The target is a P2X purinoceptor 7-like protein from the stony corals Astrocoeniina, and the sequence used may be a single domain of it.

Target sequence: ESLAPLQREDMAYPLRNVLAMGRGSLDFAEKLLQEKNEPPPPPPSSGDTSPEWCKCNACRPMPNKIENVCCKRVTCITRFQAFNNICLDRDILEVCIKARCDIRADEFNFSMESFRKAAYRQFVLWRFGKLGRGKRRVVPSCVVLSIRRIYPSADGQYMG

The site is built from helices and their neighbouring loops. It mixes nonpolar side chains such as Phe80, Ile86, Ile92, Leu125 and Trp126 with many basic ones, including Arg73, Arg127 and Arg137. The binder is a 64-residue miniprotein with three helices and a C-terminal tail.

Starting binder: NIIHILFKLLEKTARREKMSDEEFEEYNRELDEAFKSKEDIKMFVLMRIYLFEKLGWYGKYYSN

Predicted structure:
């Protein structure tokens, strides 16, 4: 009784397509190695002063005030192993991107922006589950910063 | 087996918003125990994605 046959069937076509994509695969690996060997600079926000609205001590002021949101946990939500495994791990996020593209019949896109978006989606699903009110959740700044550290924008701009 | 455990954990994920801090920590401890390999994590996220997308339960967010 193996899980593999059912899961492999659900994923087989998208995985084969990604592996068959020659374009960018080498760039993909090089980018991964760069991010591993060049951690985001300990940011200027390495000043340890979290803002007054932050309970978890990992938030920093964001350019847009609507993004000044804390996870509101004494132990910052970014410190849970599950956060790292579900929201930050590149191999996991790649699978998430492929699955979403498969469901929506979209082309695969493995840009840093796509990884950030996948991470934000996985965070909301992991932290809140089903959103019963239909309203959009603001991803806490501690979470955003953790994700941006691993999946940075090339020009430092984070616009929708 | 592992599929059954992951389905139970997935069901808890669907109602996570209402968890207290203690419940959330316990839930994450259960996830860590269930994830013996990266393949287990992949299976969990895939099951969640397909379930939520099929049911129209979208994780909406405001961030870039």
């Amino acid at each position: 009784e193996s899980l593999a046959p059912l899961q492999r069937e659900d994923m087989a076509y998208p995985l084969r397509n990604v592996l068959a994509m020659g374009r960018g695969s080498l760039d993909f690996a090089e980018k991964l190695l760069q991010e591993k060997n060049e951690p985001p600079p300990p940011p200027p926000s390495s000043g340890d002063t979290s803002p007054e609205w932050c309970k978890c001590n990992a938030c920093r002021p964001m350019p847009n005030k609507i993004e000044n949101v804390c996870c509101k946990r004494v132990t910052c939500i970014t410190r849970f192993q599950a956060f790292n495994n579900i929201c930050l791990d590149r191999d996991i996020l790649e699978v998430c991107i492929k699955a979403r593209c498969d469901i929506r019949a979209d082309e695969f896109n493995f840009s840093m922006e796509s990884f950030r978006k996948a991470a934000y989606r996985q965070f909301v699903l992991w932290r809140f589950g089903k959103l019963g009110r239909g309203k959009r959740r603001v991803v806490p700044s501690c979470v955003v910063l953790s994700i941006r550290r691993i999946y940075p924008s090339a020009d430092g701009q984070y616009m929708g | 087996n592992i599929i059954h455990i992951l389905f139970k954990l997935l069901e808890k994920t669907a109602r996570r918003e209402k968890m207290s801090d203690e419940e959330f920590e316990e839930y994450n401890r259960e996830l860590d125990e269930a994830f013996k390999s990266k393949e287990d994590i992949k299976m969990f996220v895939l099951m969640r994605i397909y379930l939520f997308e099929k049911l129209g339960w979208y994780g909406k967010y405001y961030s870039n």

All structures and binding effects here are computed, and none has been tested by experiment. Each step makes one or two swaps in the parent, the best binder so far, and is judged against it.

## Step 1: Helices 2 and 3

The first swaps are Phe24→Tyr + Ile41→Met. The binder's Phe24 lies against target Arg73, Ile77, Phe80, Trp126 and Arg127, while its Ile41 rests on target Asn85 and Ile92.

The modelled interface deteriorates, and both are discarded. Tyr24 loses Arg127, Met41 trades Asn85 for Ile86, and binder Phe35 and Phe44 come off target Ile86. Disturbed nonpolar packing is a plausible cause, though either swap could be responsible.

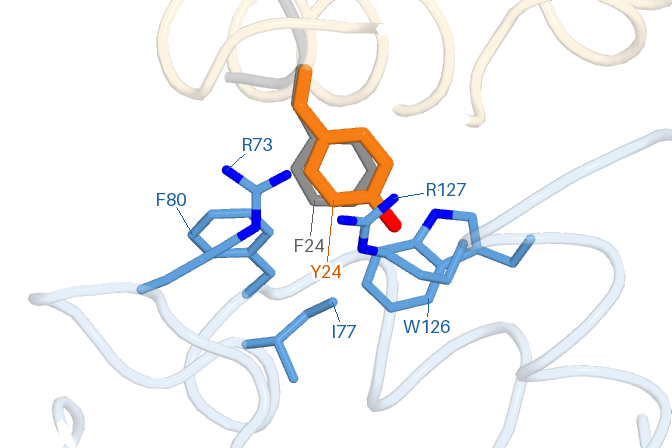
Phe24→Tyr beside Arg73, Ile77, Phe80, Trp126 and Arg127, with the old side chain gray, the new one orange and target residues blue. Here and below, any dashes link polar atoms that lie close in one sampled model; the discussion ignores those that don't recur across predictions.

## Step 2: Helix 1 and the tail

In Arg16→Lys + Tyr61→Leu, the original arginine packs against target Trp126 and Arg127 and hydrogen-bonds to the Trp126 backbone. The tyrosine touches target Tyr120 and Arg121.

Predicted binding is about the same, so the parent stays. Lys16 makes no lasting contact, whereas Leu61 keeps the tyrosine's partners and adds target Val124. Either Arg16 contributes little, or a loss and a gain cancel.

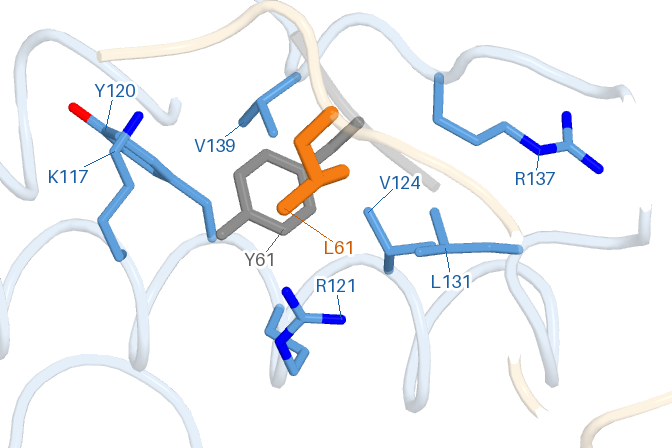
Tyr61→Leu among target residues including Tyr120, Arg121 and Val124.

## Step 3: Helices 1 and 3

Next comes Thr13→Ser + Ile41→Asp. Binder Thr13 only grazes target Leu125, Phe128 and Gly129, and Ile41 sits on target Asn85 and Ile92.

The pair is expected to reduce affinity greatly and is rejected. The binder no longer adopts a reliable pose, so new contacts cannot be read. Aspartate is the likelier culprit, since it puts a charge against nonpolar Ile92 and near target Asp89 and Asp91, but it is not tested alone.

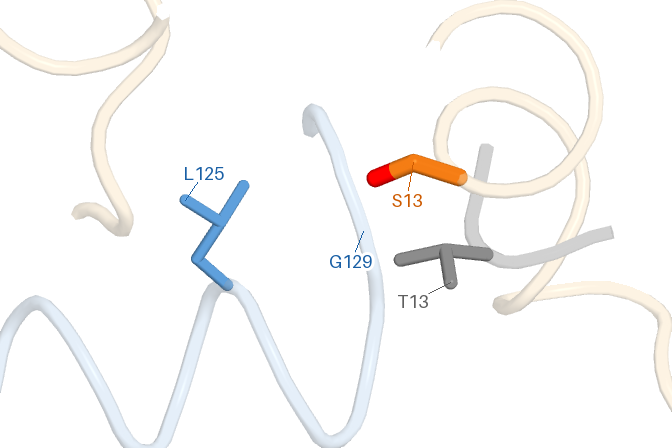
Thr13→Ser near target Leu125 and Gly129.

## Step 4: Helix 3 and the C-terminus

Glu53→Tyr + Asn64→Met replaces two polar residues. Glu53 forms a salt bridge with target Arg100 and touches Ile103. Asn64 lies along target Tyr158, Met159 and Gly160, hydrogen-bonding to Gly160 and, through its own backbone, to Tyr120.

The swaps are predicted to be harmless but bring no gain, and are not kept. Only the Ile103 contact and the bond to Tyr120 survive, suggesting that the salt bridge and the contacts with the target's chain end are dispensable here.

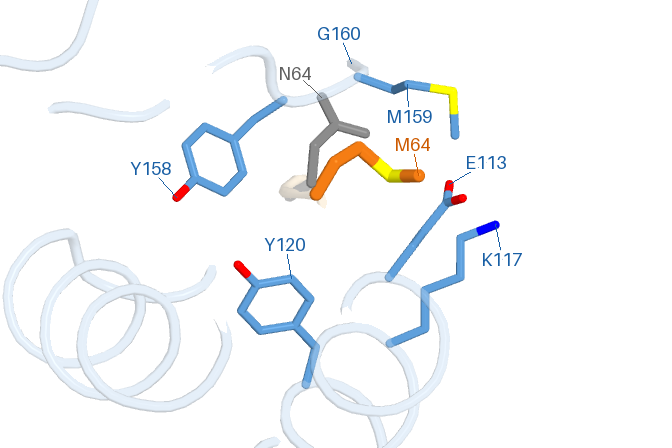
Asn64→Met with target Tyr120, Tyr158, Met159 and Gly160.

## Step 5: The middle of helix 2

Asn28→Asp adds a charge to a residue that lightly brushes target Phe80, Ala82 and Trp126.

Predicted binding is weaker, and Asn28 stays. Asp28 does form a salt bridge with target Arg127, but binder Glu17 loses target Phe128 and Arg137, and binder Phe24 loses target Arg73. The new charge pair appears to cost more in neighbouring contacts than it returns.

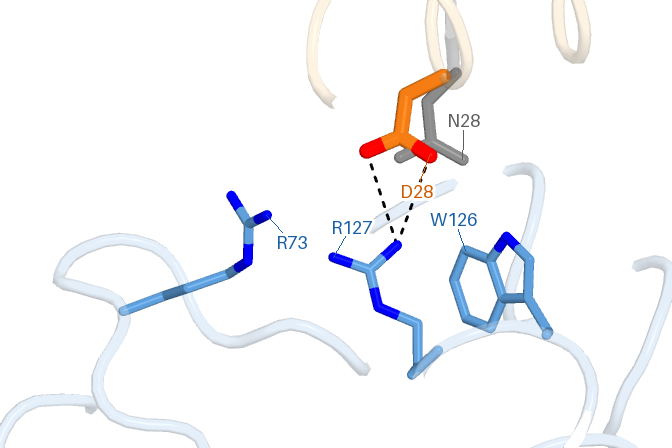
Asn28→Asp near target Arg73, Trp126 and Arg127, with the old binder overlaid on the new pose.

## Step 6: The N-terminus and helix 2

This step makes Asn1→Lys + Leu31→Met. Asn1 has no stable contact, and Leu31 sits just within reach of target Ala82, Ile86 and Trp126.

The combination is predicted to be harmful and is dropped. Lys1 stays clear of the target and Met31 packs on Ala82, while binder Phe24 leaves target Trp126 and binder Phe35 leaves target Ile86. Flexible methionine may support the surrounding rings less well, although the lysine cannot be ruled out.

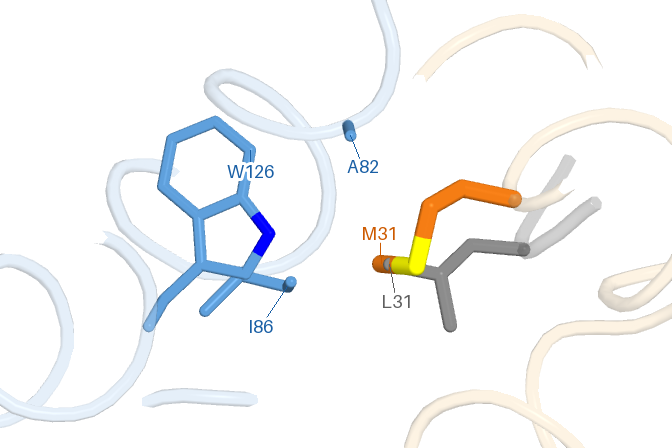
Leu31→Met facing target Ala82, Ile86 and Trp126.

## Step 7: Neighbours on helix 1

Arg16→His + Glu17→Ser alters adjacent residues. Arg16 engages target Trp126 and Arg127, while Glu17 touches target Phe128 and pairs with Arg137.

The modelled interface holds level, leaving the parent in place. His16 retains the arginine's contacts and adds a backbone hydrogen bond to target Arg73. Ser17 merely skims Arg127, and binder Phe24 loses Trp126, so gains and losses may balance.

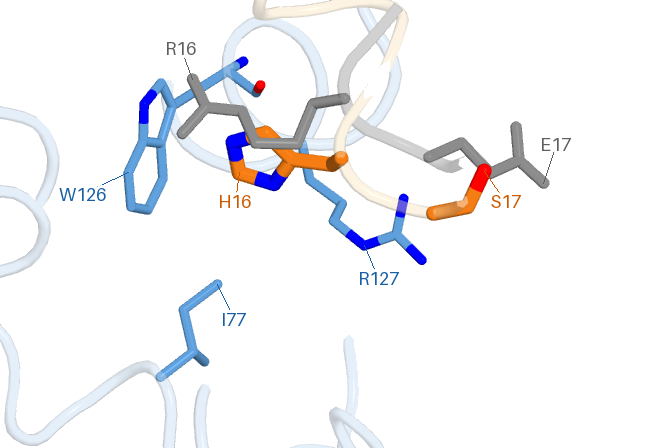
Arg16→His + Glu17→Ser by target Ile77, Trp126 and Arg127, with the old binder superimposed on the new pose.

## Step 8: Position 17

Glu17→Asp shortens the side chain that contacts target Phe128 and Arg137.

No real change in affinity is expected, and Glu17 remains. Asp17 still touches Phe128 but loses the salt bridge. As with serine in the previous step, this suggests that the pairing with Arg137 is worth little.

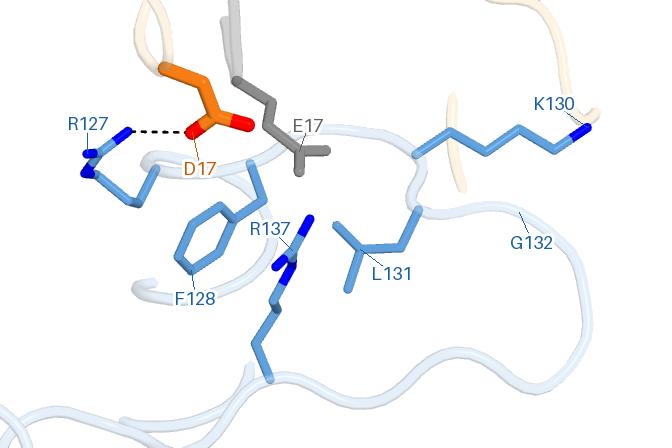
Glu17→Asp with target residues including Arg127, Phe128 and Arg137.

## Step 9: Charge at position 16

Arg16→Glu reverses the charge that lies against target Trp126 and Arg127.

This is predicted to be neither helpful nor harmful, and is not adopted. Glu16 keeps Arg127 and bonds through its backbone to target Arg73, while binder Glu25 gains a hydrogen bond to target Thr75. However, positions 16 and 24 both lose Trp126. Even beside a target arginine, complementary charge alone seems insufficient.

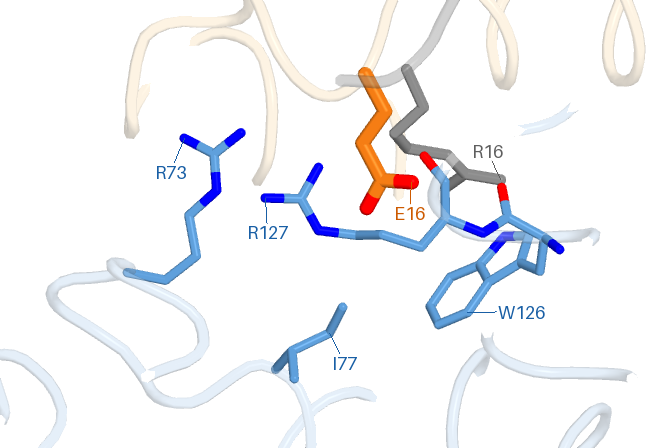
Arg16→Glu near target Arg73, Trp126 and Arg127, with the old binder laid over the new pose.

## Step 10: Two positions on helix 3

Ile41→Tyr + Arg48→Tyr introduces two aromatic rings. Ile41 contacts target Asn85 and Ile92, and Arg48 leans on target Leu125.

Predicted binding is weaker, so neither is retained. Tyr41 adds target Ile86, and Tyr48 packs against Leu125 and Trp126 while hydrogen-bonding to their backbones. Elsewhere, binder Glu17, Phe35 and Tyr50 lose target Phe128, Ile86 and Ala99, respectively. The rings may be too bulky together, despite their added contacts.

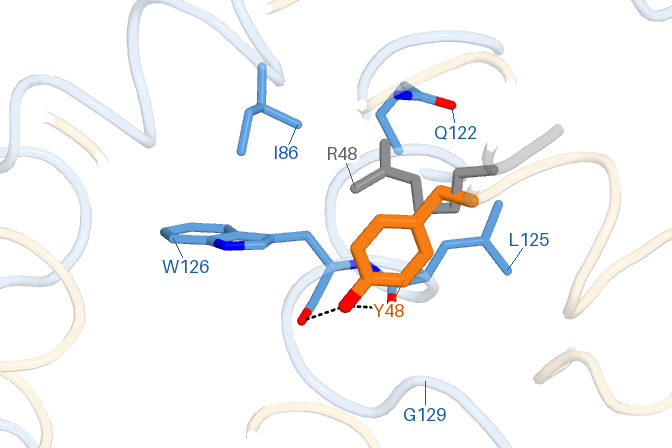
Arg48→Tyr beside target Ile86, Gln122, Leu125 and Trp126.

## Step 11: Polarity at position 16

Arg16→Met puts a long, uncharged side chain where arginine packs on target Trp126 and Arg127 and bonds to the Trp126 backbone.

The modelled interface improves, and this becomes the parent. Met16 gives up that bond but packs on both residues, and its backbone bonds to target Arg73. Binder Glu25 reaches target Thr75, though a few contacts of binder Phe24 and the tail lapse.

Glutamate produced the same new bonds without a gain, so methionine's advantage may be covering Trp126 without carrying a charge. Histidine also kept that packing, but was tested only alongside Ser17.

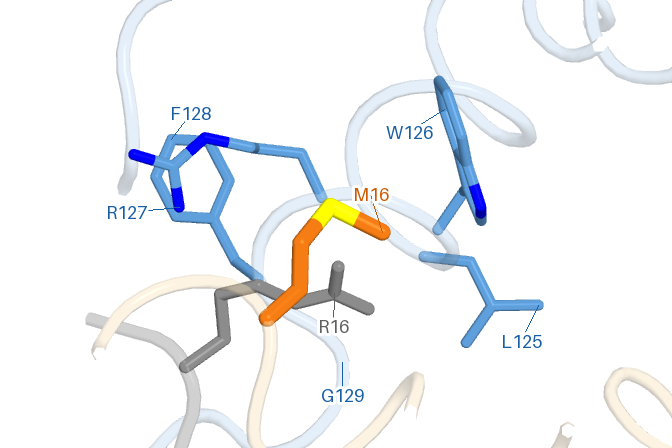
Arg16→Met next to target Leu125, Trp126, Arg127 and Phe128.

## Step 12: Helix 3 and the tail

The swaps are Leu46→Tyr + Ser63→Phe. Leu46 rests on target Val95, and Ser63 on target Tyr120.

Together they are expected to reduce affinity, and the parent is unchanged. Tyr46 moves to target Ala99, which binder Tyr50 loses, and Phe63 touches target Val139 instead of Tyr120. The larger rings seem to displace existing packing rather than extend it, though their separate effects are unknown.

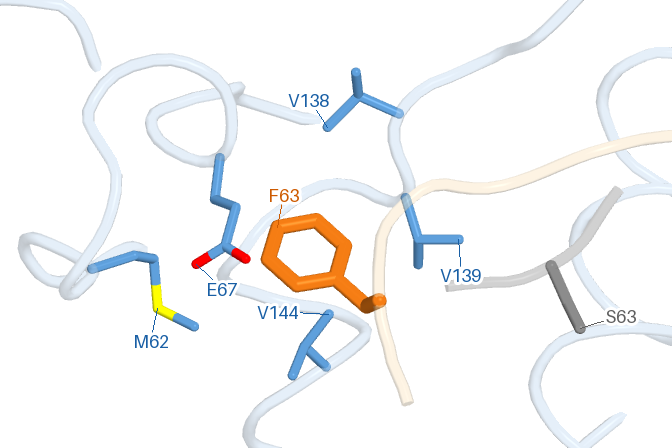
Ser63→Phe near target Val138, Val139 and Val144, with the old binder aligned to the new pose.

## Step 13: Positions 31 and 48

Leu31→Phe + Arg48→Met follows. In this parent, Leu31 packs against target Ala82 and Trp126, while Arg48 touches target Leu125 and hydrogen-bonds to its backbone.

Predicted binding is stronger, and both swaps carry forward. The pose shifts, with Phe31 covering Ala82 and Ile86 and Met48 covering Leu125 and Trp126. Binder Ser20 gains a backbone bond to target Arg73 and binder Glu53 pairs with target Arg121, while binder Tyr50 lets go of target Ala99 and Asp102. Better filling of the nonpolar patch probably explains the gain, which belongs to the pair.

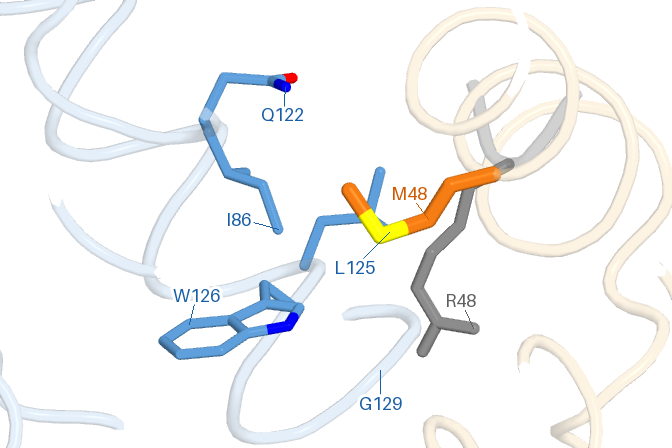
Arg48→Met with target Ile86, Gln122, Leu125 and Trp126.

## Step 14: Positions 49 and 61

Ile49→Asn + Tyr61→Phe makes one position more polar and another less so. Ile49 now touches target Cys96 and Arg100, and Tyr61 has no persistent contact in this parent.

The pair is predicted to be helpful and gives the new parent. The pose moves again: Asn49 hydrogen-bonds to target Gln122 and touches Leu125, while Phe61 settles on target Tyr120, Arg121 and Val124. Binder Trp57 regains target Lys130, and binder Tyr62 regains target Ile66 and Val138. A matched polar partner and a better seated tail could each contribute.

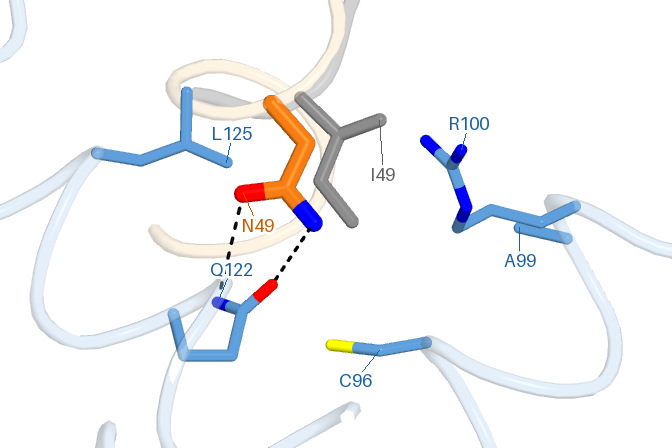
Ile49→Asn among target Cys96, Arg100, Gln122 and Leu125.

## Step 15: Helix 2 and the tail

In Glu25→Trp + Gly59→Ile, the glutamate starts out bonded to target Thr75 and packed on Phe80. The glycine has only glancing contact with target Val124, Leu131 and Lys135.

Predicted binding hardly moves, and the swaps are set aside. Trp25 keeps Phe80 without the hydrogen bond, and Ile59 packs on target Val124 and Leu125. The added packing may simply offset the lost bond.

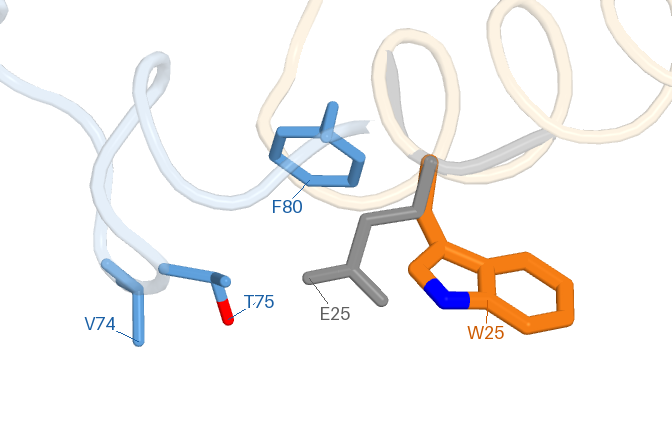
Glu25→Trp by target Val74, Thr75 and Phe80.

## Step 16: Position 38

Lys38→Tyr replaces a residue that forms salt bridges with target Asp89 and Asp91 and packs against Asp89 and Ile92.

The swap is predicted to be harmless, with no benefit, so Lys38 stays. Tyr38 lies on Asp91 and Ile92 without the salt bridges. Charge pairs exposed to water often contribute little, which may be why ring packing can stand in for them.

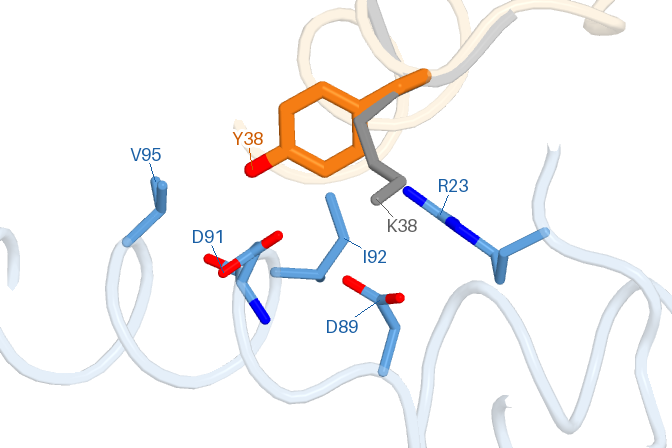
Lys38→Tyr near target Asp89, Asp91, Ile92 and Val95.

## Step 17: Position 55

Leu55→Val shortens a helix 3 residue that makes no sustained contact with the target.

The modelled interface is essentially unchanged, and the parent is kept. Val55 makes no such contact either, consistent with a position outside the binding face.

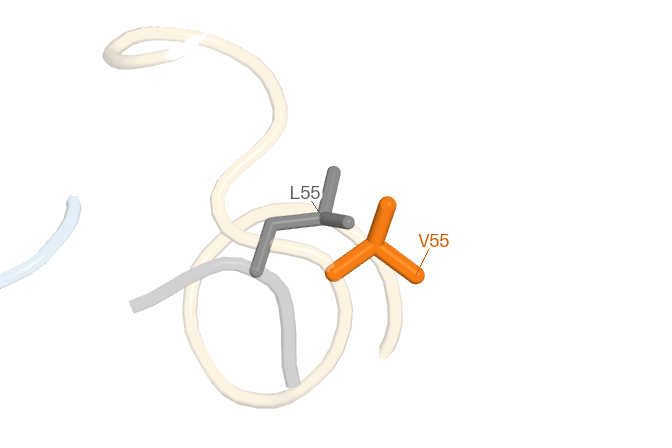
Leu55→Val, with no target residue close enough to be drawn.

## The resulting design

The best design comes from step 14 and carries Arg16→Met + Leu31→Phe + Arg48→Met + Ile49→Asn + Tyr61→Phe. Its interface is modelled with confidence, and its predicted binding is much stronger than that of the starting binder.

Final binder: NIIHILFKLLEKTARMEKMSDEEFEEYNREFDEAFKSKEDIKMFVLMMNYLFEKLGWYGKFYSN

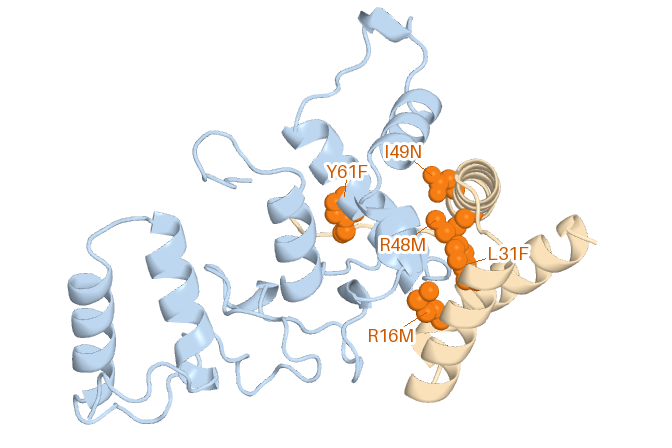
The final complex, with the target pale blue, the binder pale orange and the side chains that differ from the start as orange spheres.

## What the predictions favor

The predictions favor uncharged packing around target Leu125 and Trp126, supplied by binder Met16 and Met48. Of the retained swaps, only methionine at 16 is shown to help on its own. Binder Phe24 covers target Ile77 and Phe80, while binder Phe31, Ile41, Phe44 and Val45 cover the patch formed by target Ala82, Ile86 and Ile92. Nonpolar side chains suit these positions, and every pair that replaces Ile41 fares worse.

The favored design also has a small polar side chain at binder position 49, facing target Gln122, together with phenylalanine at 61 against target Tyr120, Arg121 and Val124. Backbone hydrogen bonds hold the end of helix 1 and its following loop to target Arg73, and the tail to target Arg137.

Salt bridges from binder positions 17, 38 and 53 appear replaceable. The predictions argue against aspartate at 28 and, less certainly because the swaps are paired, against a charge at 41 or bulky rings at 41 with 48 and at 46 with 63. In these models, a new contact is a poor bargain when it unseats the packing around it.